Client: I am looking at the inhibitor of cysteine peptidase from Trypanozoon, a trypanosome protein whose sequence here may be one domain of it, and at a 63-residue minibinder made against it. The sequences are as follows.
Target: MSHNLFTEEDNNKTIRMVIGETFTIELKSNPTTGYTWLRSGLAGTELSDCTFAIQSKFNNRAPHDNHKNHRRLLVGAGGTMVLEVKALKPGKHTLSLAYGRPWVGFNAAAKRYNIHVEATA
Starting binder: SNEFAEVAQEKFAIFLSFLRQAKQFGFSEREKEEILEEFLQYMKRKGLTLSEERIRELRRVIQ

Computed backbone of the complex, before any changes:
Amino acid sequence: MSHNLFTEEDNNKTIRMVIGETFTIELKSNPTTGYTWLRSGLAGTELSDCTFAIQSKFNNRAPHDNHKNHRRLLVGAGGTMVLEVKALKPGKHTLSLAYGRPWVGFNAAAKRYNIHVEATA
Amino acid sequence: SNEFAEVAQEKFAIFLSFLRQAKQFGFSEREKEEILEEFLQYMKRKGLTLSEERIRELRRVIQ
Repeated sequence: MSHNLFTEEDNNKTIRMVIGETFTIELKSNPTTGYTWLRSGLAGTELSDCTFAIQSKFNNRAPHDNHKNHRRLLVGAGGTMVLEVKALKPGKHTLSLAYGRPWVGFNAAAKRYNIHVEATA
Repeated sequence: SNEFAEVAQEKFAIFLSFLRQAKQFGFSEREKEEILEEFLQYMKRKGLTLSEERIRELRRVIQ
């Protein structure tokens, strides 16, 4: 089973994978404004459904870097949202994400990210 | 109408869930207070009302 890493540079790429394999998406995120990556068709910060199982975590900047630059700390340092994605259904599916506030919703968000998945059993 | 109350409760639940994740986001106390005020302004602009009890619950979570 291969493990692939995807970033903003991979937006709109098509990948082929086997059901049950995982891939990783790392996206820049600055949650100090309430913005995070949302999934199309799901409420709030929900990411998983019957097509994709997604585990997420948010990696902050290292604490030592924050101590070295106090002005950056006061401005609200950005980080990385890490999504581990597993395809659950065969066929062609699109994982559609948008960078927005969860309470405002996916449709209002302008910054988008998509991965097109061709999954085989 | 009951539709406004349901939307307000939905937005409250979404925002509360976001705040509970704040530990992993690394928010300062000031940043948590700022995002709470932005949420409350959003609710006001949409004509959505939260009870004082719900607002106090949000303030407890950010402390």
Where does the binder sit?

Consultant: On a patch built from several loops, strand residues and a short helical stretch. In the target, Trp103, Pro102, Pro31 and Phe58 offer greasy and aromatic surface; Thr32, Thr45 and Ser56 are small and polar; Lys57 and Arg101 carry positive charge. The binder lays two helices across it. Helix 1 includes Lys11, Ile14, Phe15, Phe18, Gln21 and Phe25; helix 2 includes Glu31, Ile35, Glu38, Phe39 and Tyr42; Phe27 lies in the loop between them. Nothing here has been measured in the laboratory: the structures and all the effects we discuss are computed.

Client: Start with Glu38His + Tyr42Asp, both on helix 2. Glu38 forms a salt bridge with target Arg101, and Tyr42 rests against Trp103 and Val104. Is this variant predicted to improve on the baseline?

Consultant: No, a step backward, so the baseline stays. His38 still reaches Arg101 by a hydrogen bond and touches Thr33. Asp42 pairs with Arg101 and hydrogen-bonds to Trp103, but Ile35 loses Trp103. A small charged side chain probably covers the aromatic surface less well than Tyr.

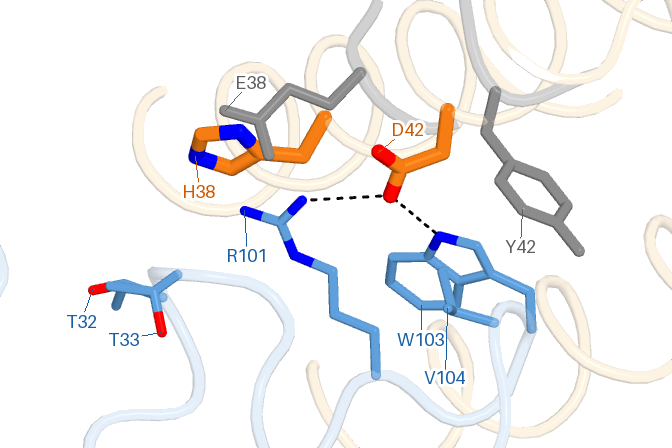
Close-up of Tyr42Asp and Glu38His, old side chains gray and new ones orange, with target Thr32, Thr33, Arg101, Trp103 and Val104 in blue. Dashes in these pictures mark polar contacts in a single prediction; the text goes by what most predictions agree on, which may be fewer bonds.

Client: Next, Ala22Leu + Phe25Asp on helix 1. Ala22 has no steady contact; Phe25 lies against target Pro31 and Phe58. Should this variant bind worse than the baseline?

Consultant: No, it is predicted to bind better, and both replacements are carried forward. Leu22 now covers Pro31 and Phe58, while Asp25 touches Lys57 and Phe58 and hydrogen-bonds to the backbone of Phe58. Leu plausibly takes over the greasy contact, leaving an acid near the positive Lys57.

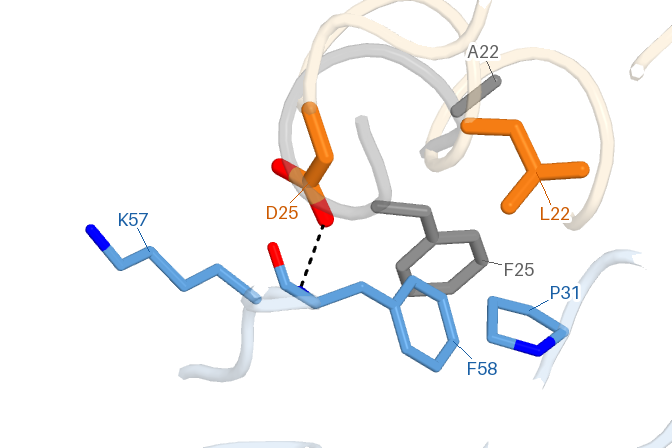
Close-up of Phe25Asp and Ala22Leu, the old binder laid onto the new pose, with target Pro31, Lys57 and Phe58.

Client: On that new baseline, take Phe15Tyr + Leu22Tyr. Phe15 touches Trp103, and Leu22 touches Pro31 and Phe58. Does the pair make a better or a worse binder?

Consultant: A much worse one, by prediction; the baseline is unchanged. Tyr15 keeps Trp103, and Tyr22 even gains Thr36, with a hydrogen bond. Asp25, however, loses Lys57, and Gln21 loses Phe58. The bulkier, more polar side chains may disturb their neighbors, though these contacts hardly account for so large a drop.

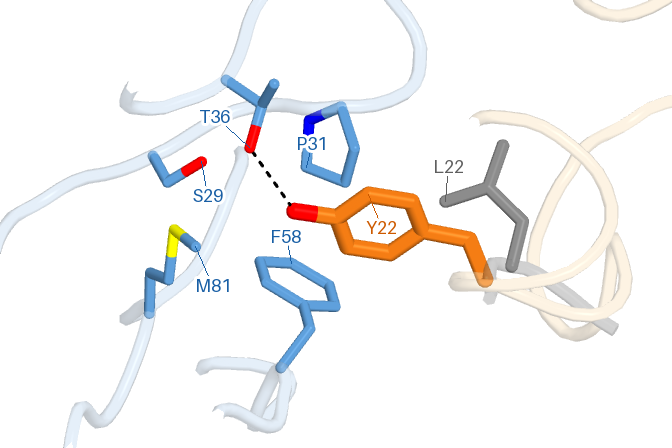
Close-up of Leu22Tyr with target Ser29, Pro31, Thr36, Phe58 and Met81.

Client: Then Ile14Thr + Ile35Asn. Ile14 touches target Gly44, Pro102 and Trp103; Ile35 touches Thr32. Is the binder expected to be less effective?

Consultant: No, about equally effective, so neither replacement is adopted. Thr14 gives up Trp103, while Asn35 hydrogen-bonds to the backbone of Pro31, Thr32 and Gly34. The new polar contacts may offset the lost greasy one.

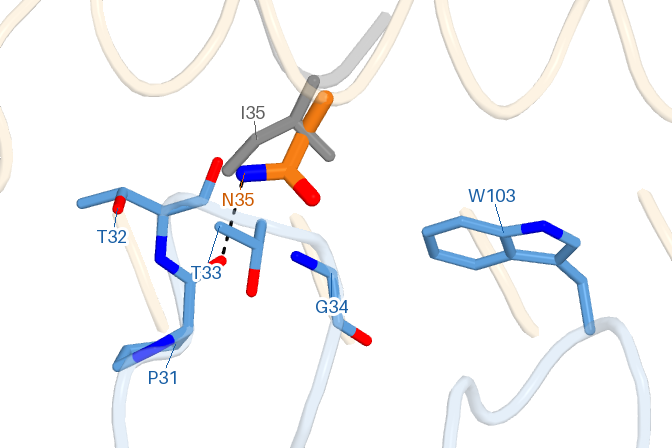
Close-up of Ile35Asn with target Pro31, Thr32, Thr33, Gly34 and Trp103.

Client: What of Ile14Leu + Phe27His? Ile14 has the contacts just described, and Phe27 covers Pro31, Thr32 and Phe58. Is it predicted to be an improvement?

Consultant: No, it is predicted to be worse, and the baseline holds. Leu14 loses Gly44. His27 keeps only Phe58, perhaps because it is smaller and more polar than Phe.

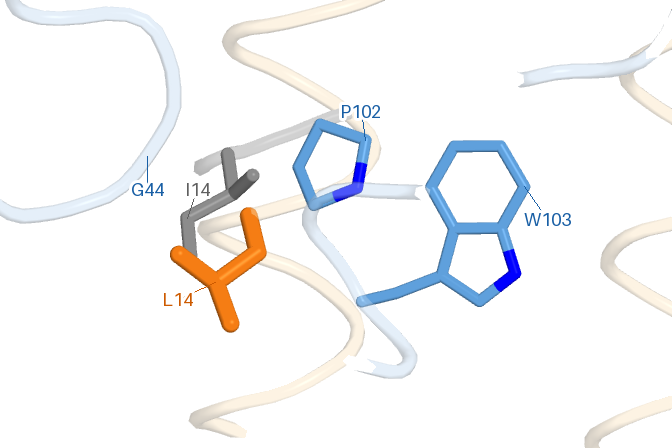
Close-up of Ile14Leu with target Gly44, Pro102 and Trp103.

Client: Consider Phe18Leu + Asp25Asn. Phe18 reaches Pro31, Gly34, Thr36, Thr45, Phe58, Pro102 and Trp103; Asp25 has the Lys57 and Phe58 contacts. Should this variant bind worse than the baseline?

Consultant: Yes, worse by prediction; the baseline remains. Leu18 retains only Thr45, Pro102 and Trp103. Asn25 keeps its hydrogen bond to the backbone of Phe58 but loses Lys57. A smaller side chain at 18 and a missing charge at 25 could each contribute.

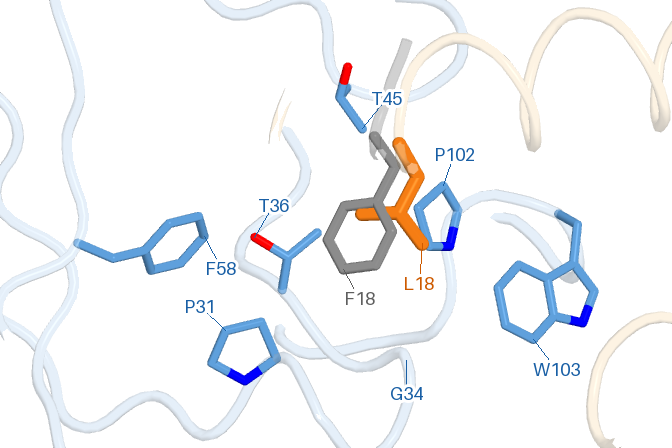
Close-up of Phe18Leu with target Pro31, Gly34, Thr36, Thr45, Phe58, Pro102 and Trp103.

Client: Now Phe39Tyr + Tyr42Leu. Phe39 touches Trp103; Tyr42 touches Trp103 and Val104. Better or worse?

Consultant: Much worse, according to the predictions, so nothing changes in the baseline. Tyr39 still meets Trp103, but Leu42 scarcely reaches either residue, and Lys11 loses Trp103 altogether. Losing the aromatic ring at 42 is a likely part of it.

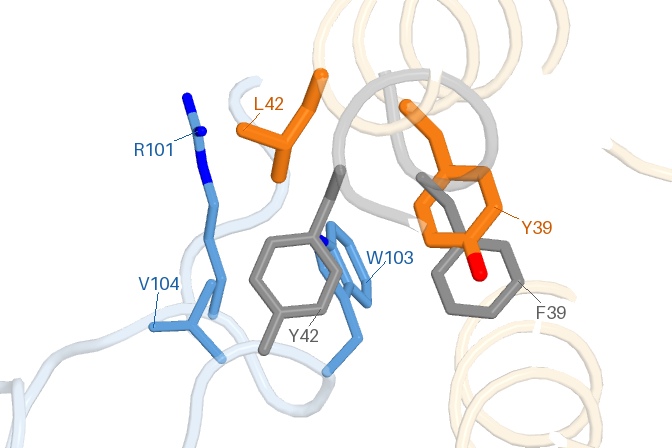
Close-up of Tyr42Leu and Phe39Tyr with target Arg101, Trp103 and Val104.

Client: And Glu31Trp + Phe39Leu? Glu31 touches Thr32, and Phe39 touches Trp103. Does this render the binder less effective?

Consultant: Yes, far less effective, as modelled; the baseline stands. The prediction settles on no reliable placement for the variant, so there are no new contacts to interpret, and the cause stays open.

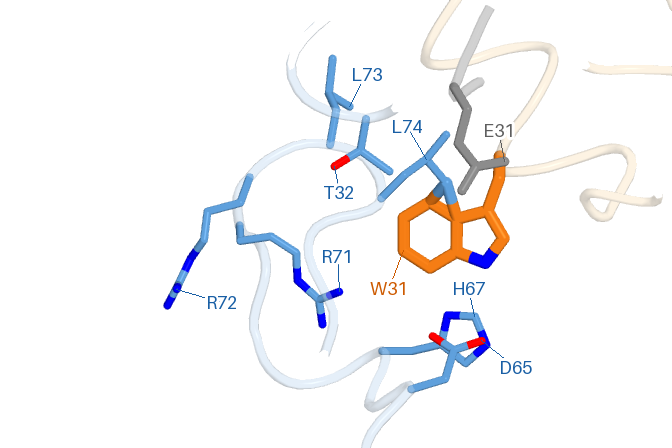
Close-up of Glu31Trp with target Thr32, Asp65, His67, Arg71, Arg72, Leu73 and Leu74.

Client: Phe18Tyr + Phe39Leu keeps a ring at 18. The old residues are the broad Phe18 contact and Phe39 against Trp103. Is an improvement predicted?

Consultant: No, a step backward, and the baseline is kept. Tyr18 hydrogen-bonds to the backbone of Pro31 but loses Phe58; Leu39 still touches Trp103. A polar hydroxyl in a largely greasy contact may cost more than it returns.

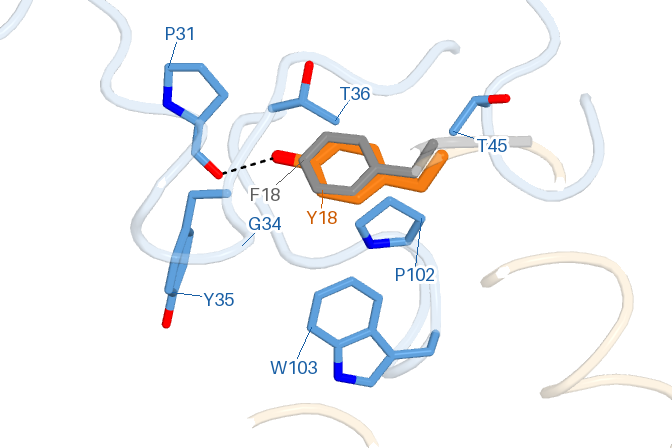
Close-up of Phe18Tyr with target Pro31, Gly34, Tyr35, Thr36, Thr45, Pro102 and Trp103.

Client: Take Gln21Glu + Leu22Val. Gln21 hydrogen-bonds to Ser56 and touches Phe58; Leu22 covers Pro31 and Phe58. Would it bind worse than the baseline?

Consultant: Yes, worse by prediction, so the baseline is retained. Glu21 switches to a hydrogen bond with Thr45, and Val22 keeps only Pro31. Asp25 also loses Lys57 and its hydrogen bond to Phe58. Shorter Val probably cannot cover as much.

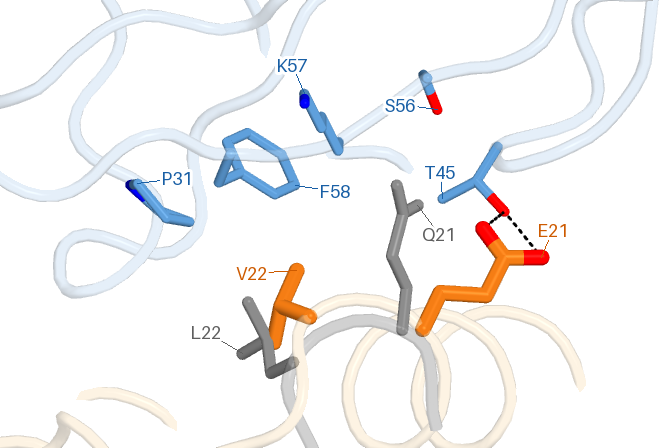
Close-up of Gln21Glu and Leu22Val with target Pro31, Thr45, Ser56, Lys57 and Phe58.

Client: Ile35Tyr + Tyr42Val: Ile35 touches Thr32, and Tyr42 touches Trp103 and Val104. A better or a worse binder?

Consultant: A far worse one is predicted, and the baseline does not move. The whole pose shifts. Tyr35 turns to Thr33 and Arg101, while Val42 keeps Val104 but not Trp103. The large side chain at 35 may not fit the original arrangement.

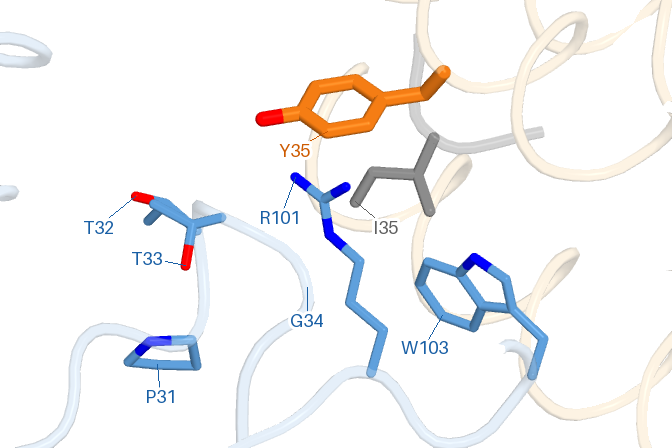
Close-up of Ile35Tyr with target Pro31, Thr32, Thr33, Gly34, Arg101 and Trp103.

Client: Lys11Tyr + Asp25Tyr: Lys11 touches Trp103 and hydrogen-bonds to its backbone; Asp25 touches Lys57 and Phe58, with a hydrogen bond to the latter's backbone. Is the binder less effective?

Consultant: Yes, much less effective by prediction; the baseline is untouched. Tyr11 makes only marginal contact with Trp103. Tyr25 gains a hydrogen bond to Ser56, but Leu22 and Gln21 lose Phe58. Both sites give up a charged side chain, which may matter.

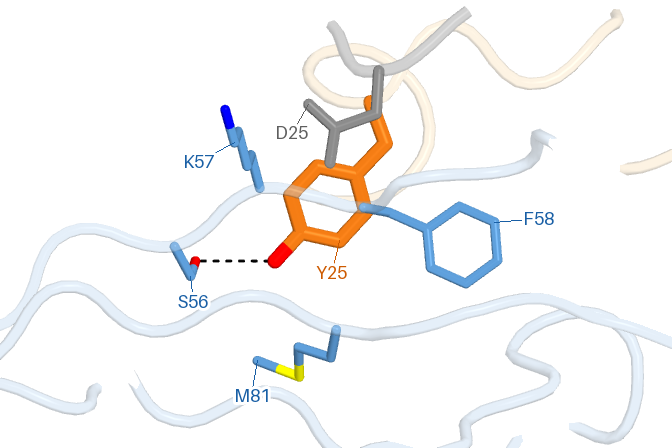
Close-up of Asp25Tyr with target Ser56, Lys57, Phe58 and Met81.

Client: With Phe15Asn + Gln21Glu, Phe15 starts on Trp103, and Gln21 on Ser56 and Phe58. Is this predicted to beat the baseline?

Consultant: No, it falls far behind, and the baseline continues. Again no dependable pose emerges, so contacts cannot explain the result. Swapping an aromatic side chain for a polar one opposite Trp103 is a plausible contributor.

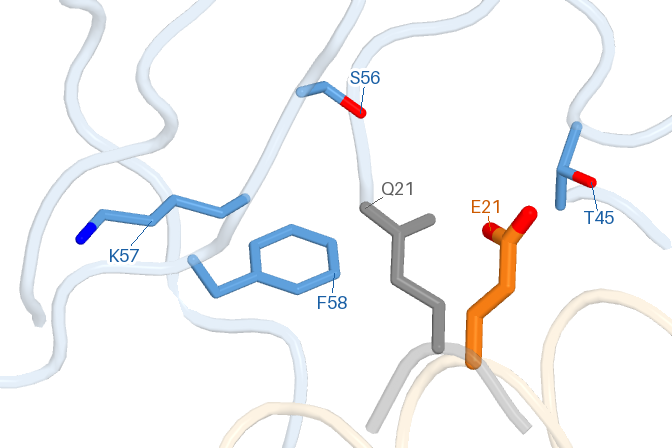
Close-up of Gln21Glu, the variant laid onto the earlier design's pose, with target Thr45, Ser56, Lys57 and Phe58.

Client: Ser17Asp + Glu31Thr: Ser17 hydrogen-bonds to Thr45, and Glu31 touches Thr32. Should it bind worse?

Consultant: No, about the same by prediction, so the baseline is left as it is. Asp17 keeps the hydrogen bond and Thr31 keeps Thr32, which fits the small change.

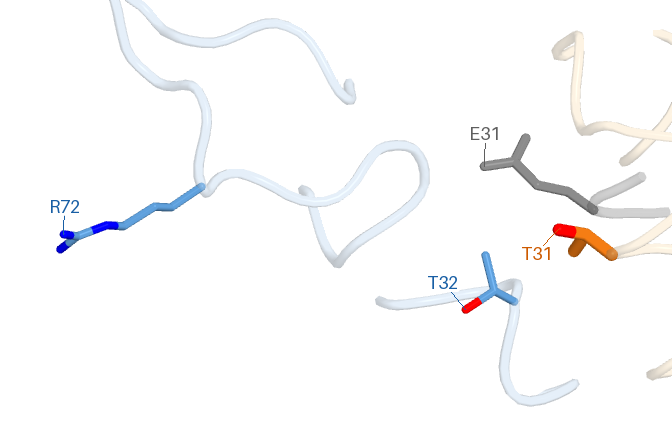
Close-up of Glu31Thr with target Thr32 and Arg72.

Client: Ile35Val + Glu38His: Ile35 touches Thr32, and Glu38 has its salt bridge with Arg101. Better or worse?

Consultant: Better, by prediction, and both replacements join the baseline. Val35 touches Trp103 as well as Thr32. His38 exchanges the salt bridge for a hydrogen bond to Arg101 and adds Thr33. The smaller Val may settle more easily beside Trp103, but the pair cannot be separated.

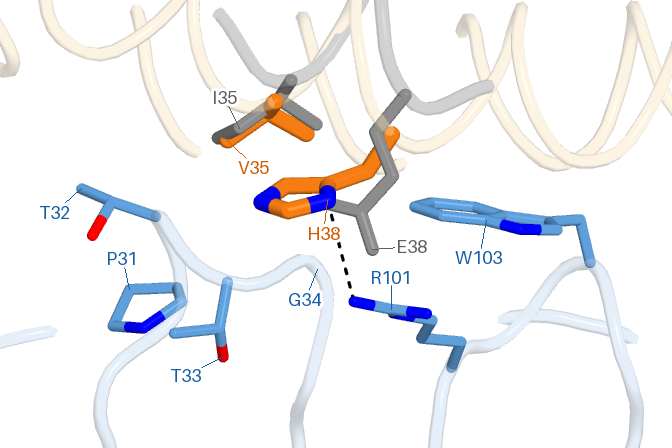
Close-up of Ile35Val and Glu38His with target Pro31, Thr32, Thr33, Gly34, Arg101 and Trp103.

Client: From there, Phe18Tyr + Phe27Ser. Phe18 has its broad contact, and Phe27 now covers Pro31, Thr32, Phe58 and Asn60. Less effective?

Consultant: Yes, far less effective, the predictions say; the baseline stays. Tyr18 again gains the Pro31 backbone hydrogen bond and loses Phe58. Ser27 touches nothing steadily, and Gln21 loses Ser56 and Phe58. Ser is probably too small and polar to replace Phe.

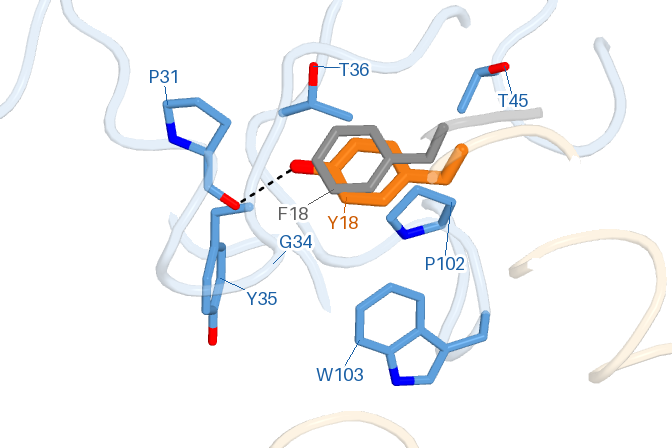
Close-up of Phe18Tyr with target Pro31, Gly34, Tyr35, Thr36, Thr45, Pro102 and Trp103.

Client: Phe27Tyr + Val35Tyr: Phe27 is as just described, and Val35 touches Thr32 and Trp103. Is it predicted to be an improvement?

Consultant: No, it is predicted to be worse, so the baseline persists. The pose shifts. Tyr27 loses Thr32 and Asn60; Tyr35 gains Pro31, Gly34 and target Tyr35, but Lys11 and Ile14 lose Trp103. Bulk at 35 may push other contacts away.

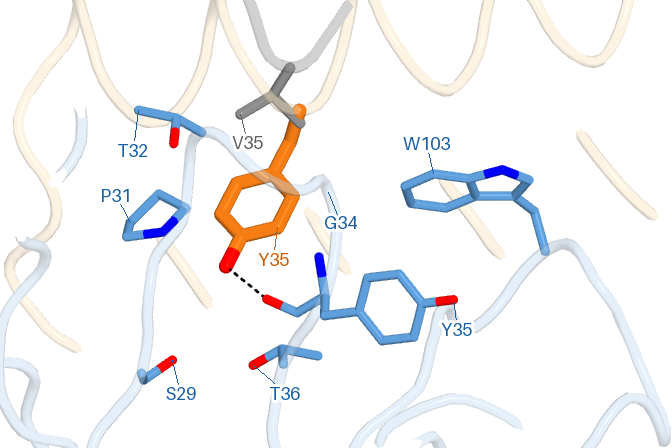
Close-up of Val35Tyr with target Ser29, Pro31, Thr32, Gly34, Tyr35, Thr36 and Trp103.

Client: Phe27Leu + Glu31Tyr, with Phe27 on the same four residues and Glu31 on Thr32. Would it bind worse than the baseline?

Consultant: Yes, worse by prediction; the baseline is not replaced. Leu27 keeps Pro31 and Phe58 only, and Tyr31 still touches Thr32. Phe18 loses Pro31 and Phe58. Leu, lacking a ring, may fill the site less fully.

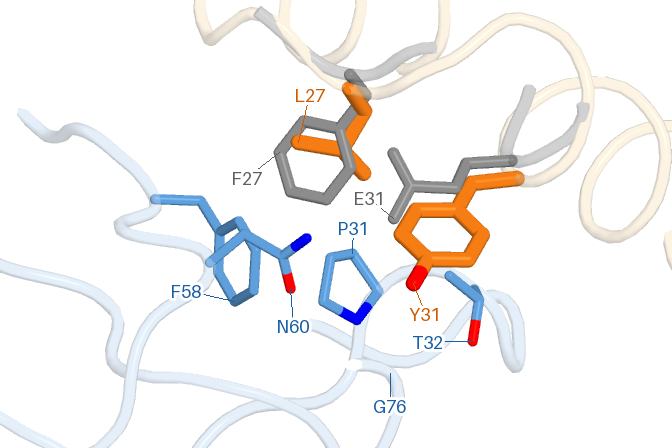
Close-up of Phe27Leu and Glu31Tyr with target Pro31, Thr32, Phe58, Asn60 and Gly76.

Client: Leu22Ala + Gly26Pro: Leu22 covers Pro31 and Phe58, while loop residue Gly26 only grazes Asn60. A better or a worse binder?

Consultant: Much worse, by prediction, and the baseline survives. Ala22 touches nothing steadily, Pro26 rests on Asn60, and Gln21 trades Ser56 for Thr45. Ala is probably too short to reach the greasy patch; any effect of the rigid Pro is not isolated.

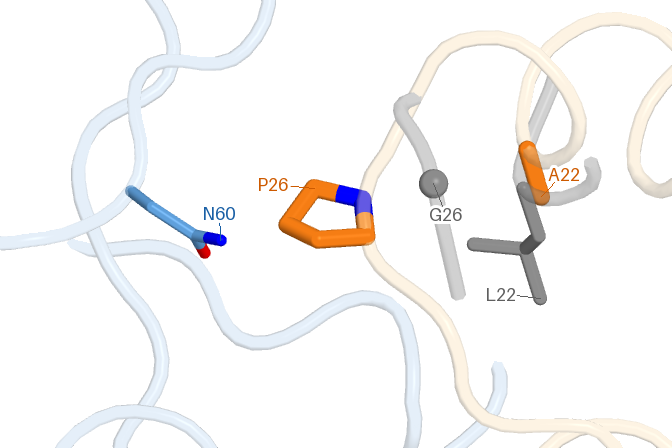
Close-up of Gly26Pro and Leu22Ala, the old binder laid onto the new pose, with target Asn60.

Client: Which design comes out ahead overall?

Consultant: The one carrying Ala22Leu, Phe25Asp, Ile35Val and Glu38His. It is predicted to be far better than the starting binder.
Final binder: SNEFAEVAQEKFAIFLSFLRQLKQDGFSEREKEEVLEHFLQYMKRKGLTLSEERIRELRRVIQ

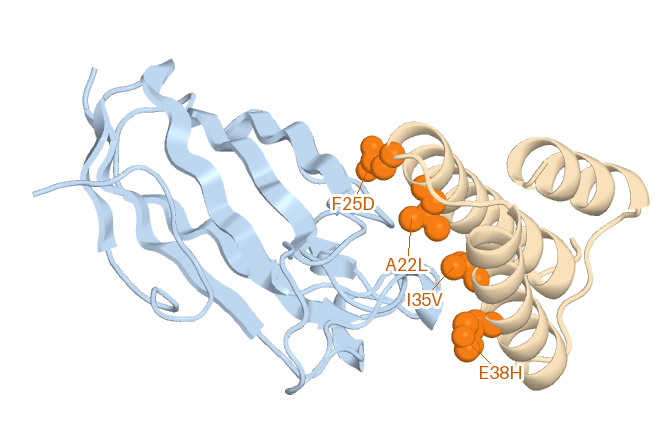
The whole final complex, target pale blue and binder pale orange, with the side chains that differ from the start as orange spheres.

Client: What, then, does this target want from a binder?

Consultant: The predictions favor two greasy anchors with polar contacts around them. Around target Trp103, they favor Ile14, Phe15, Phe18, Phe39 and Tyr42, with Lys11 hydrogen-bonding to its backbone. Every variant that alters 11, 15, 18, 39 or 42 is predicted to lose ground, even when a ring is kept at 15, 18 or 39. Position 14 is less clear: Thr comes out level beside Asn35, Leu worse beside His27.

Around Pro31 and Phe58, they favor Leu22 and Phe27. Tyr, Val and Ala at 22 all sit in weaker variants, as do His, Ser, Tyr and Leu at 27. Asp25 suits the edge near Lys57; Asn and Tyr there both accompany losses. Gln21 serves Ser56, and Glu in its place appears only in weaker variants.

Elsewhere there is more freedom. Asp17 with Thr31 comes out level, though Trp or Tyr at 31 sits in weaker variants. Position 35 favors a modest side chain such as Val and disfavors Tyr, and His38 is a workable partner for Arg101. Avoid shrinking the greasy anchors, adding bulk at 35, or dropping the charges at 11 and 25. Since all the replacements come in pairs, each lesson about a single position remains tentative.